# Tuning an antibody Fv against an AraC family ligand binding domain

This site posed a mixed chemical problem: a proline- and valine-containing loop and nearby tyrosines offered nonpolar surface, right beside a lysine, an arginine and an aspartate. A binder had to cover the former while accommodating the charges and exposed backbone. The target was an AraC family ligand binding domain-containing protein from Bacillota, possibly just one domain of it. All structures and changes in binding described here were computed, and none was checked by experiment.

Target sequence: MQNYIFSNDFYKNIDLMVYTSGHEKCEPSHSYGPVVRTSYMFHYIHSGKGIYKCRDKTWHLKAGDMFLMIPQERIYYEADQDDPWEYSWIGLKGLKAEETIGRSTIFEDLVVHLPETSRIPRSFLACRLEE

Starting Fv: VH: QVQLQESGPGLVKPSETLSLTCTVSGGSIKRGSLQWTWIRQSPGKGLEWIGHIKFTGNTYYNPSLKSRLTISIDTSKTQFSLKLSSVTAADTAIYYCVRDDPITDTAIWGQGTMVTVSS VL: DIQMTQSPSSLSASVGDRVTITCQASQDIANLFNWYQQKPGKAPKLLIYDATKLQTGVPSRFSGSGSGTDFTFTISSLQPEDIATYFCQHFDEDSQAFGGGTKVEIK

Computed backbone of the complex, before any changes:
């Protein structure tokens, strides 16, 4: 896992602190979990497929999907064996992160689809290019 | 229908290597979510996690055993194995192999095999 | 290294009694926590996962509660077939730890 710090443009107006960010072209069946995290983590899928499990729900995700990992909630994820995903992640901290994310629909939904034309995927494309 | 069966010598001499194999039938071992686990049970220490392995070869060991421990997987034979070197009487236990599945929240246990360390 | 401290080590109760077993983790493990039942001569059987959730086929008299460091297992009305040793377990991607077990007997 790469761990480095840079600005997260898609949250500029919210004044959020990026704790960690990175990018990975996953190997087939690369998995992570079961674990709990201490920060909010967004993962954006650039290509490929995988699964995300949280709250006893399992999502089958693909390019354009973004999933949220919430502190102290058990997660598991796994890249597809045949078409493994490539993703970028951004970890967020701070009181403003908790207030903003806790009031958002993604706090309840955990998964959202973001077309490439939206501003948010462009910020994750910057993470991808650093690899 | 997935079944796990432990096999290996029931008696091992002190200072030698304990070697066990778990044979998996009725299912594939090529799922990234599955953890192929060794656990042992003795009257003095109860249940003790030894370690586990994913089919990709990633291994995770109990720190108290790590220096003597090798867990490996052979996907062509649908088997995973345990080697514990330099055994003593403290290693006498029932050894279980287990398939842990964090996606389905299930665990499938073998029947267990008794291993005695004695001269 | 997470240590699980389970109590009591044994208990004896009558059929119909409420039975409570506790387990304490040496650090916050959220809900990465299970309860197992082991009957004499058998391998352990998973009863409760994620601290509170019943495994398929487990009777509703069994329950679990807690998160973080303090966990409780309850049998609301003890039955003769519940004679067993019960174990708590912490697990995550890279480690597992078991409590010392609680032997439950009928008076």
């Amino acid at each position: 896992m790469q761990n480095y710090i840079f600005s997260n443009d898609f949250y500029k107006n919210i004044d959020l602190m990026v704790y960690t960010s990175g990018h990975e072209k996953c190997e087939p069946s690369h998995s992570y979990g079961p674990v709990v995290r201490t920060s909010y983590m967004f993962h954006y899928i650039h290509s490929g497929k995988g699964i995300y499990k949280c709250r006893d729900k399992t999502w089958h995700l693909k390019a354009g999907d973004m999933f949220l990992m919430i502190p102290q909630e058990r997660i598991y994820y796994e890249a597809d064996q045949d078409d493994p995903w490539e993703y970028s992640w951004i970890g967020l901290k701070g009181l403003k992160a908790e207030e903003t994310i806790g009031r958002s629909t993604i706090f309840e939904d955990l998964v959202v689809h973001l077309p490439e034309t939206s501003r948010i995927p462009r910020s994750f494309l910057a993470c991808r290019l650093e690899e | 229908q997935v079944q796990l069966q432990e096999s290996g010598p029931g008696l091992v001499k002190p200072s030698e290597t304990l070697s066990l194999t778990c044979t998996v039938s009725g299912g594939s071992i090529k799922r990234g979510s599955l953890q192929w686990t060794w656990i042992r049970q003795s009257p003095g220490k109860g249940l003790e996690w030894i370690g586990h392995i994913k089919f990709t070869g990633n291994t995770y060991y109990n720190p108290s055993l790590k220096s003597r421990l090798t867990i490996s997987i052979d996907t062509s034979k649908t088997q995973f194995s345990l080697k514990l070197s330099s055994v003593t009487a403290a290693d006498t236990a029932i050894y279980y192999c287990v398939r842990d599945d964090p996606i389905t929240d299930t665990a499938i246990w073998g029947q267990g095999t008794m291993v005695t360390v004695s001269s | 290294d997470i240590q699980m401290t389970q109590s009591p080590s044994s208990l004896s109760a009558s059929v119909g009694d409420r039975v409570t077993i506790t387990c304490q983790a040496s650090q916050d493990i959220a809900n990465l926590f299970n309860w197992y039942q082991q009957k004499p001569g058998k391998a352990p059987k998973l009863l409760i996962y994620d601290a509170t959730k019943l495994q398929t086929g487990v009777p509703s008299r069994f329950s679990g509660s807690g998160s973080g460091t303090d966990f409780t297992f309850t049998i609301s009305s003890l039955q003769p077939e519940d004679i067993a040793t019960y174990f708590c377990q912490h697990f995550d991607e890279d480690s597992q730890a078991f409590g010392g077990g609680t032997k439950v007997e009928i008076k």

Numbering runs sequentially along each chain, without an antibody numbering scheme. Binder residues are labelled VH or VL, and each step was compared with the parent sequence, meaning the best design up to then.

## VH P102G

VH P102G was predicted to diminish binding sharply and was dropped. The CDR-H3 proline had rested against target P34 and Y76, with its backbone hydrogen bonded to target K53 and R74. The glycine variant could not be placed reliably. Removing the ring probably cost both nonpolar contact and loop stiffness.

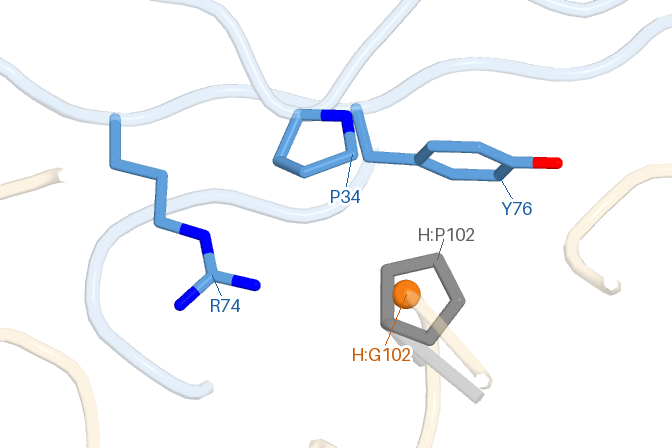
VH P102G near target P34, R74 and Y76, with the old side chain gray, the new one orange and target residues blue. Each close-up shows one of several predicted models, with close polar atoms joined by dashes; a bond that most other predictions lack is treated as absent in the text.

## VL L32I

VL L32I ranked far lower and was discarded. This CDR-L1 leucine had touched target P34, V35, V36 and R74, whereas isoleucine gave no trustworthy model of the complex. The two are isomers, so shape was the likely issue: isoleucine branches at the beta carbon, next to the backbone.

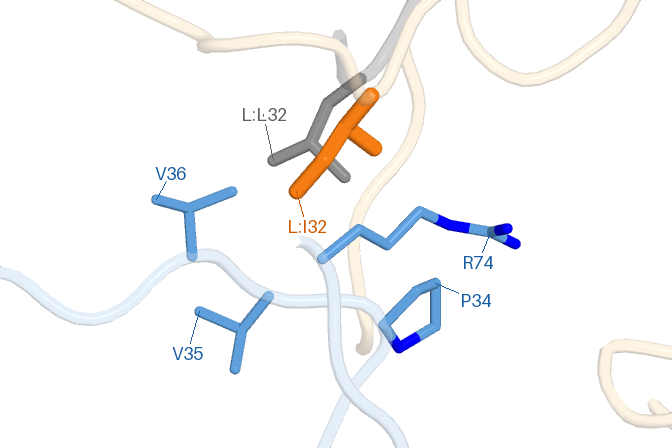
VL L32I with target P34, V35, V36 and R74.

## VH P102V and VL N31I/E93Y

Together, VH P102V and VL N31I/E93Y scored above the parent sequence and replaced it. Valine preserved the proline's packing and backbone hydrogen bonds, so the ring itself was dispensable. VL I31 lay against target R74, which asparagine had only grazed.

In CDR-L3, VL Y93 kept the backbone-to-backbone hydrogen bond with target P34 and still covered G33. It traded glutamate's contact with target Y32 and hydrogen bond to G33 for contact with V35. VL D28 also lost its hydrogen bond to target Q72. Added nonpolar contact plausibly outweighed these losses, though no substitution could be credited individually.

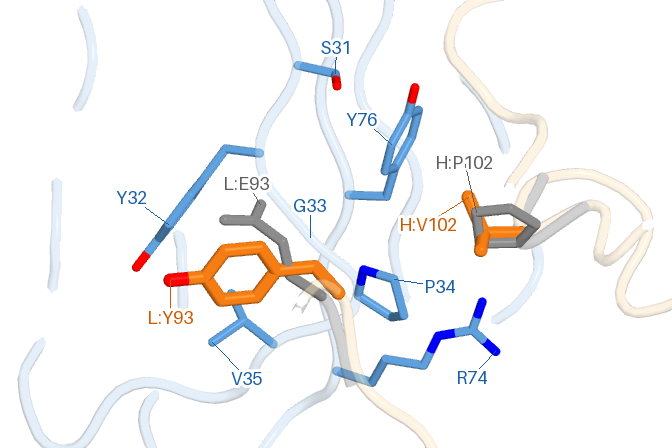
VL E93Y and VH P102V with target S31, Y32, G33, P34, V35, R74 and Y76.

## VL L32V

With VL L32V, predicted binding was much weaker, and leucine stayed. No dependable binding mode emerged to replace its contacts with the target loop and R74. Valine is shorter and, like isoleucine, beta-branched, which reinforced the inference that hydrophobicity alone was insufficient here.

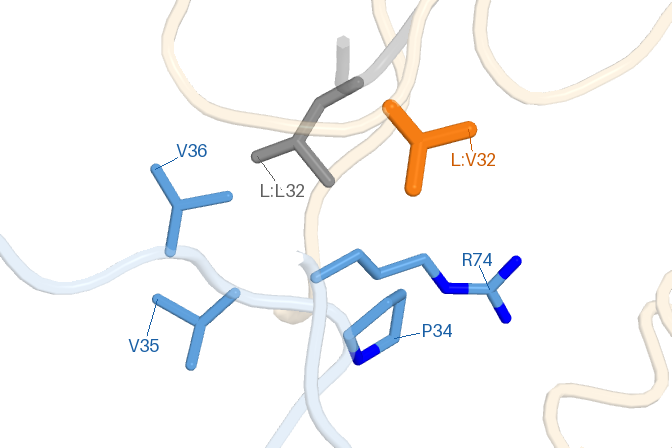
VL L32V overlaid on the earlier design's pose, with target P34, V35, V36 and R74.

## VH G32A

VH G32A was predicted to boost binding and was carried forward. The CDR-H1 glycine had made backbone hydrogen bonds to target Y76 and E78. Alanine kept the bond to Y76, gave up the one to E78, and packed against target S29 and E78. Its methyl group probably filled a small gap and may have steadied the loop.

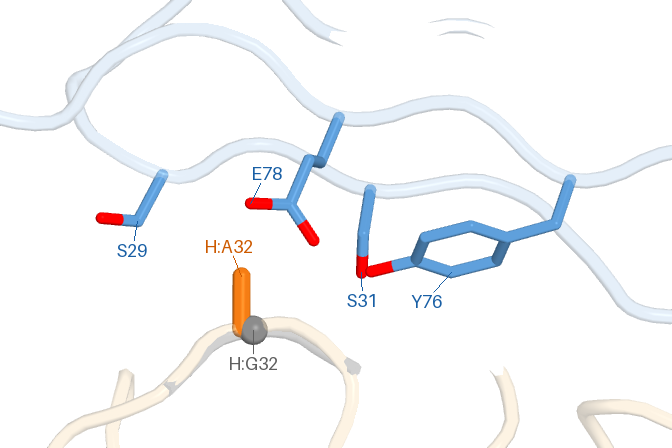
VH G32A with target S29, S31, Y76 and E78.

## VH T56S/V102Y and VL L32R

The combination of VH T56S/V102Y and VL L32R scored far below the parent sequence and was rejected. The complex was too uncertain for new contacts to be read. VH T56 had been peripheral, but VH V102 and VL L32 both sat against target P34. Tyrosine may have crowded that spot, and arginine would have brought positive charge near target R74; their effects were not separated.

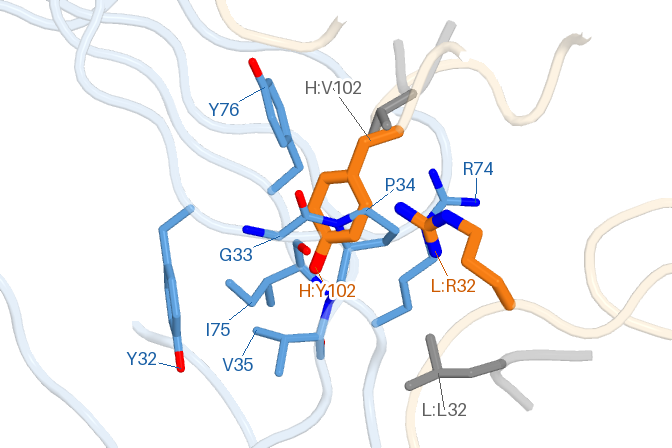
VH V102Y and VL L32R overlaid on the earlier design's pose, with target Y32, G33, P34, V35, R74, I75 and Y76.

## VH D105E and VL D28N/L32M

VH D105E with VL D28N/L32M ranked lower, leaving the parent sequence in place. VH E105 retained the salt bridges to target K53 and R74, methionine reached the same residues as leucine, and VL position 28 still only brushed target Q72. However, VH V102 lost its backbone hydrogen bond to target R74. That hinted at a small shift in fit but did not fully explain the result.

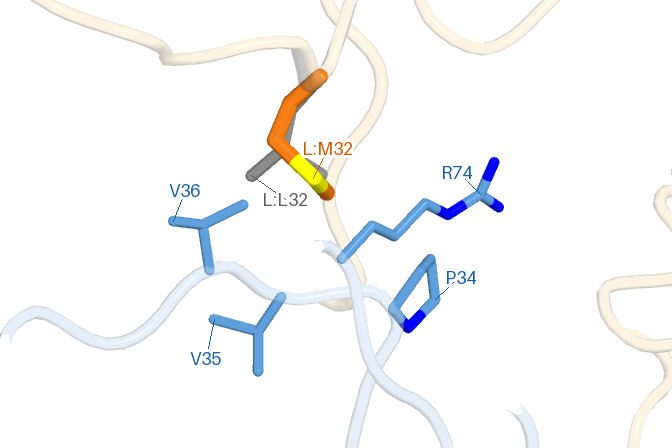
VL L32M with target P34, V35, V36 and R74.

## VL F91N

VL F91N left predicted binding about unchanged and was not adopted. Phenylalanine had leaned on target P34, which asparagine scarcely reached. VH I103 gained packing against target K53, while VH V102 lost its backbone bond to R74. These changes may have offset one another, and the aromatic ring appeared nonessential.

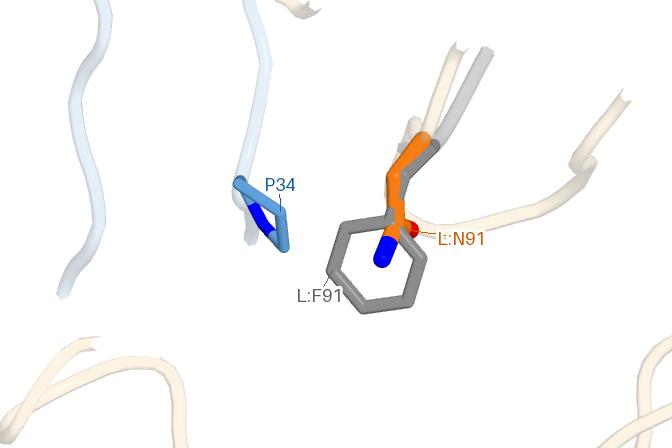
VL F91N beside target P34.

## VL D28K/L32A/Y49N

Predicted binding was weaker for VL D28K/L32A/Y49N, so it was set aside. Alanine still touched target R74 but no longer reached P34, V35 or V36. VL K28 and the framework residue VL N49 lacked even their predecessors' glancing contacts. Target R74 also lost its salt bridge with VH D105, its hydrogen bond with VH V102 and its packing with VL D50. Together, the substitutions seemed to loosen the center of the interface.

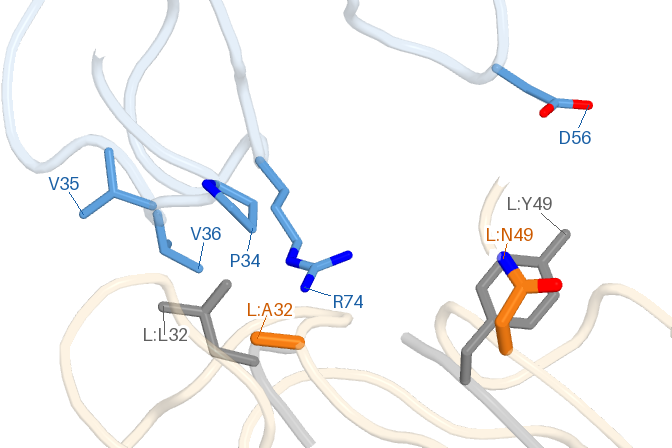
VL L32A/Y49N with target P34, V35, V36, D56 and R74.

## VH Q35L and VL D92N/Y93F

VH Q35L plus VL D92N/Y93F ranked higher and became the parent sequence. VL Y93 had by then been touching target Y32, G33 and V35. Phenylalanine added packing on P34 and kept the backbone bond to it, suggesting that the hydroxyl was unnecessary. VL N92 remained marginal, and VH L35 lost glutamine's slight contact with the loop. Elsewhere, the VH A32 backbone and VH K54 gained hydrogen bonds to target S31. The improvement could only be assigned to the set.

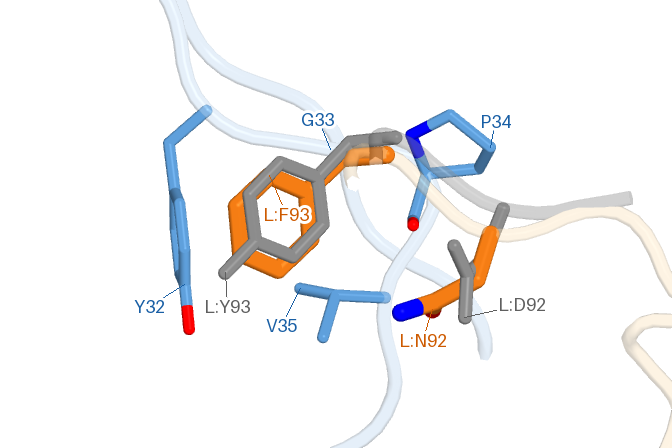
VL D92N/Y93F with target Y32, G33, P34 and V35.

## VL D28E/A30S/K53T

VL D28E/A30S/K53T was predicted to diminish binding and was not retained. VL D28 had regained its hydrogen bond to target Q72 in the parent sequence, but glutamate did not reproduce it. VL S30 hydrogen bonded to Q72 instead and kept alanine's contact with target V36. Threonine gave up the packing and salt bridge between VL K53 and target D56, a loss the serine's bonds perhaps could not repay.

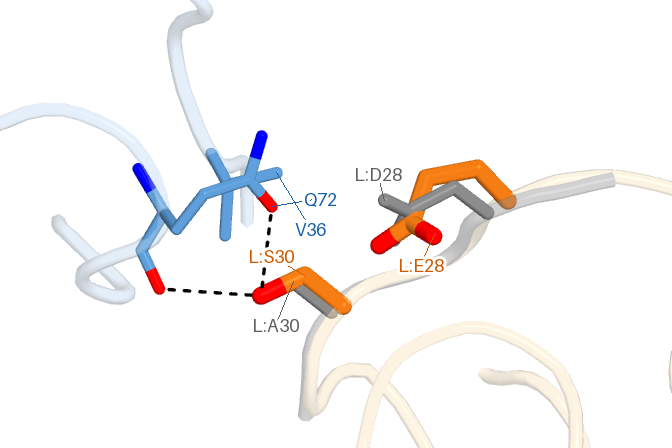
VL D28E/A30S with target V36 and Q72.

## VH S33I

VH S33I scored far below the parent sequence, so serine was kept. It had nestled against target Y76 and hydrogen bonded to it through the backbone. Isoleucine yielded no convincing complex, possibly because its branched bulk prevented that close approach.

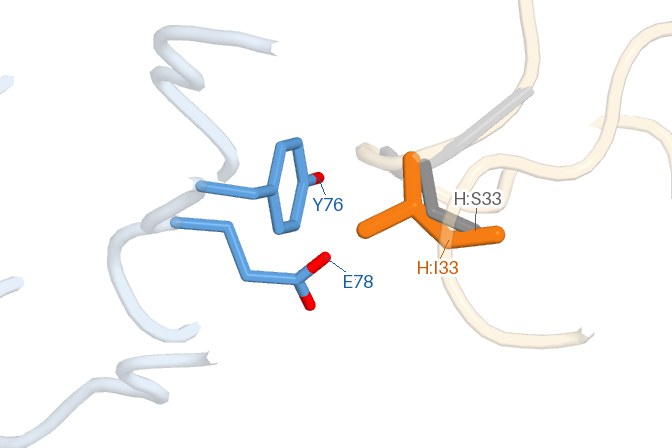
VH S33I overlaid on the earlier design's pose, with target Y76 and E78.

## VH T56W

VH T56W ranked lower and went no further. The CDR-H2 threonine had only skimmed target P28 and S29, while tryptophan packed against S29. Yet the recently gained bonds from VH A32 and VH K54 to target S31 disappeared, as did the VL D28 bond to Q72. The large ring may have nudged the Fv out of position.

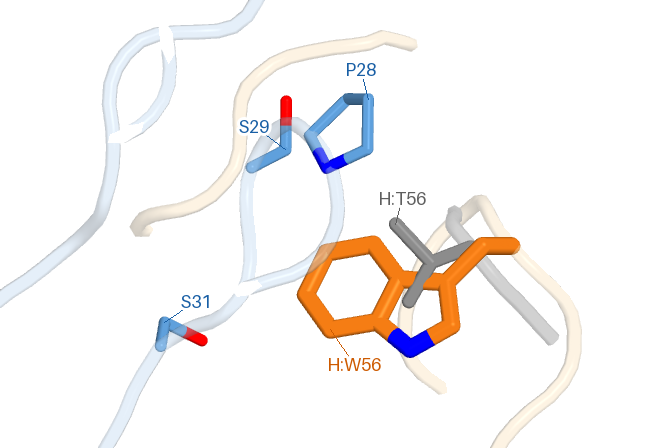
VH T56W with target P28, S29 and S31.

## VH F55I and VL D50Y/F93K

For VH F55I and VL D50Y/F93K, predicted binding was far weaker, and the parent sequence stood. VH I55 lost phenylalanine's contact with target S29. VL Y50 removed a like-charge encounter with target D56 but replaced the salt bridge to R74 with a hydrogen bond. VL K93 lost both packing and backbone bonding with target P34.

VH A32, VH K54 and VH V102 also lost hydrogen bonds. New contacts from VH S33 to target E78 and VH I103 to target K53 apparently could not offset such widespread losses.

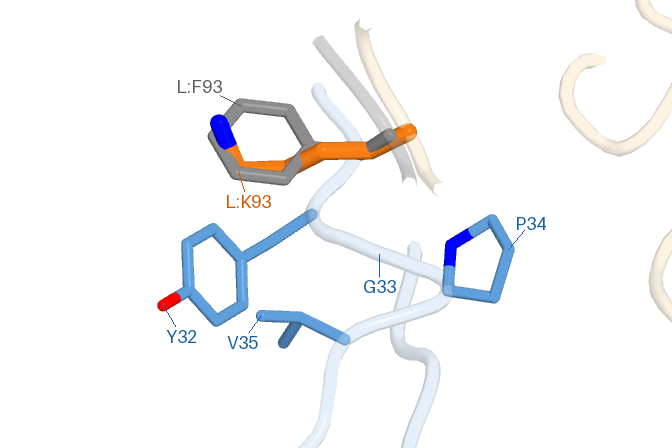
VL F93K with target Y32, G33, P34 and V35.

## The resulting design and the site's preferences

The best design carried VH G32A/Q35L/P102V and VL N31I/D92N/E93F. It ranked far higher than the starting Fv, with a confidently predicted interface.

Final Fv: VH: QVQLQESGPGLVKPSETLSLTCTVSGGSIKRASLLWTWIRQSPGKGLEWIGHIKFTGNTYYNPSLKSRLTISIDTSKTQFSLKLSSVTAADTAIYYCVRDDVITDTAIWGQGTMVTVSS VL: DIQMTQSPSSLSASVGDRVTITCQASQDIAILFNWYQQKPGKAPKLLIYDATKLQTGVPSRFSGSGSGTDFTFTISSLQPEDIATYFCQHFNFDSQAFGGGTKVEIK

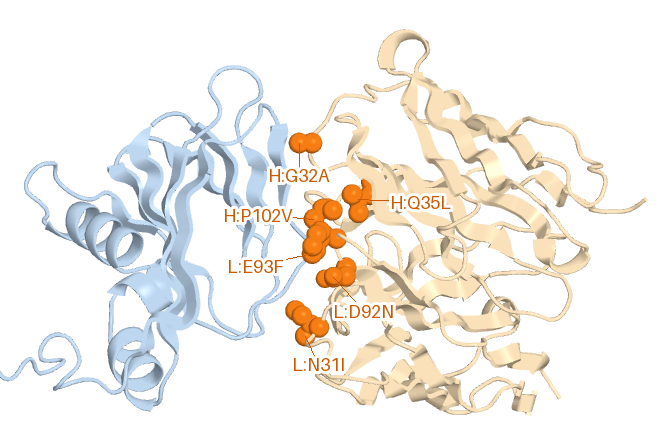
The final complex, with the target pale blue, the binder pale orange and side chains that differ from the start as orange spheres.

The predictions favored closely fitted nonpolar side chains around the target's P34 loop: leucine at VL 32, a compact residue such as valine at VH 102, and phenylalanine at VL 93. Near target S29, Y76 and E78, they favored small residues, alanine at VH 32 and serine at VH 33, with backbone hydrogen bonds intact.

The best model also paired VH D105 with target K53 and R74, VL D50 with target R74, and VL K53 with target D56, while VL I31 packed on R74. Support for these choices came only from combined substitutions. The clearest things to avoid, by prediction, were beta-branching at VL 32, glycine at VH 102, and bulk such as isoleucine at VH 33 or tryptophan at VH 56.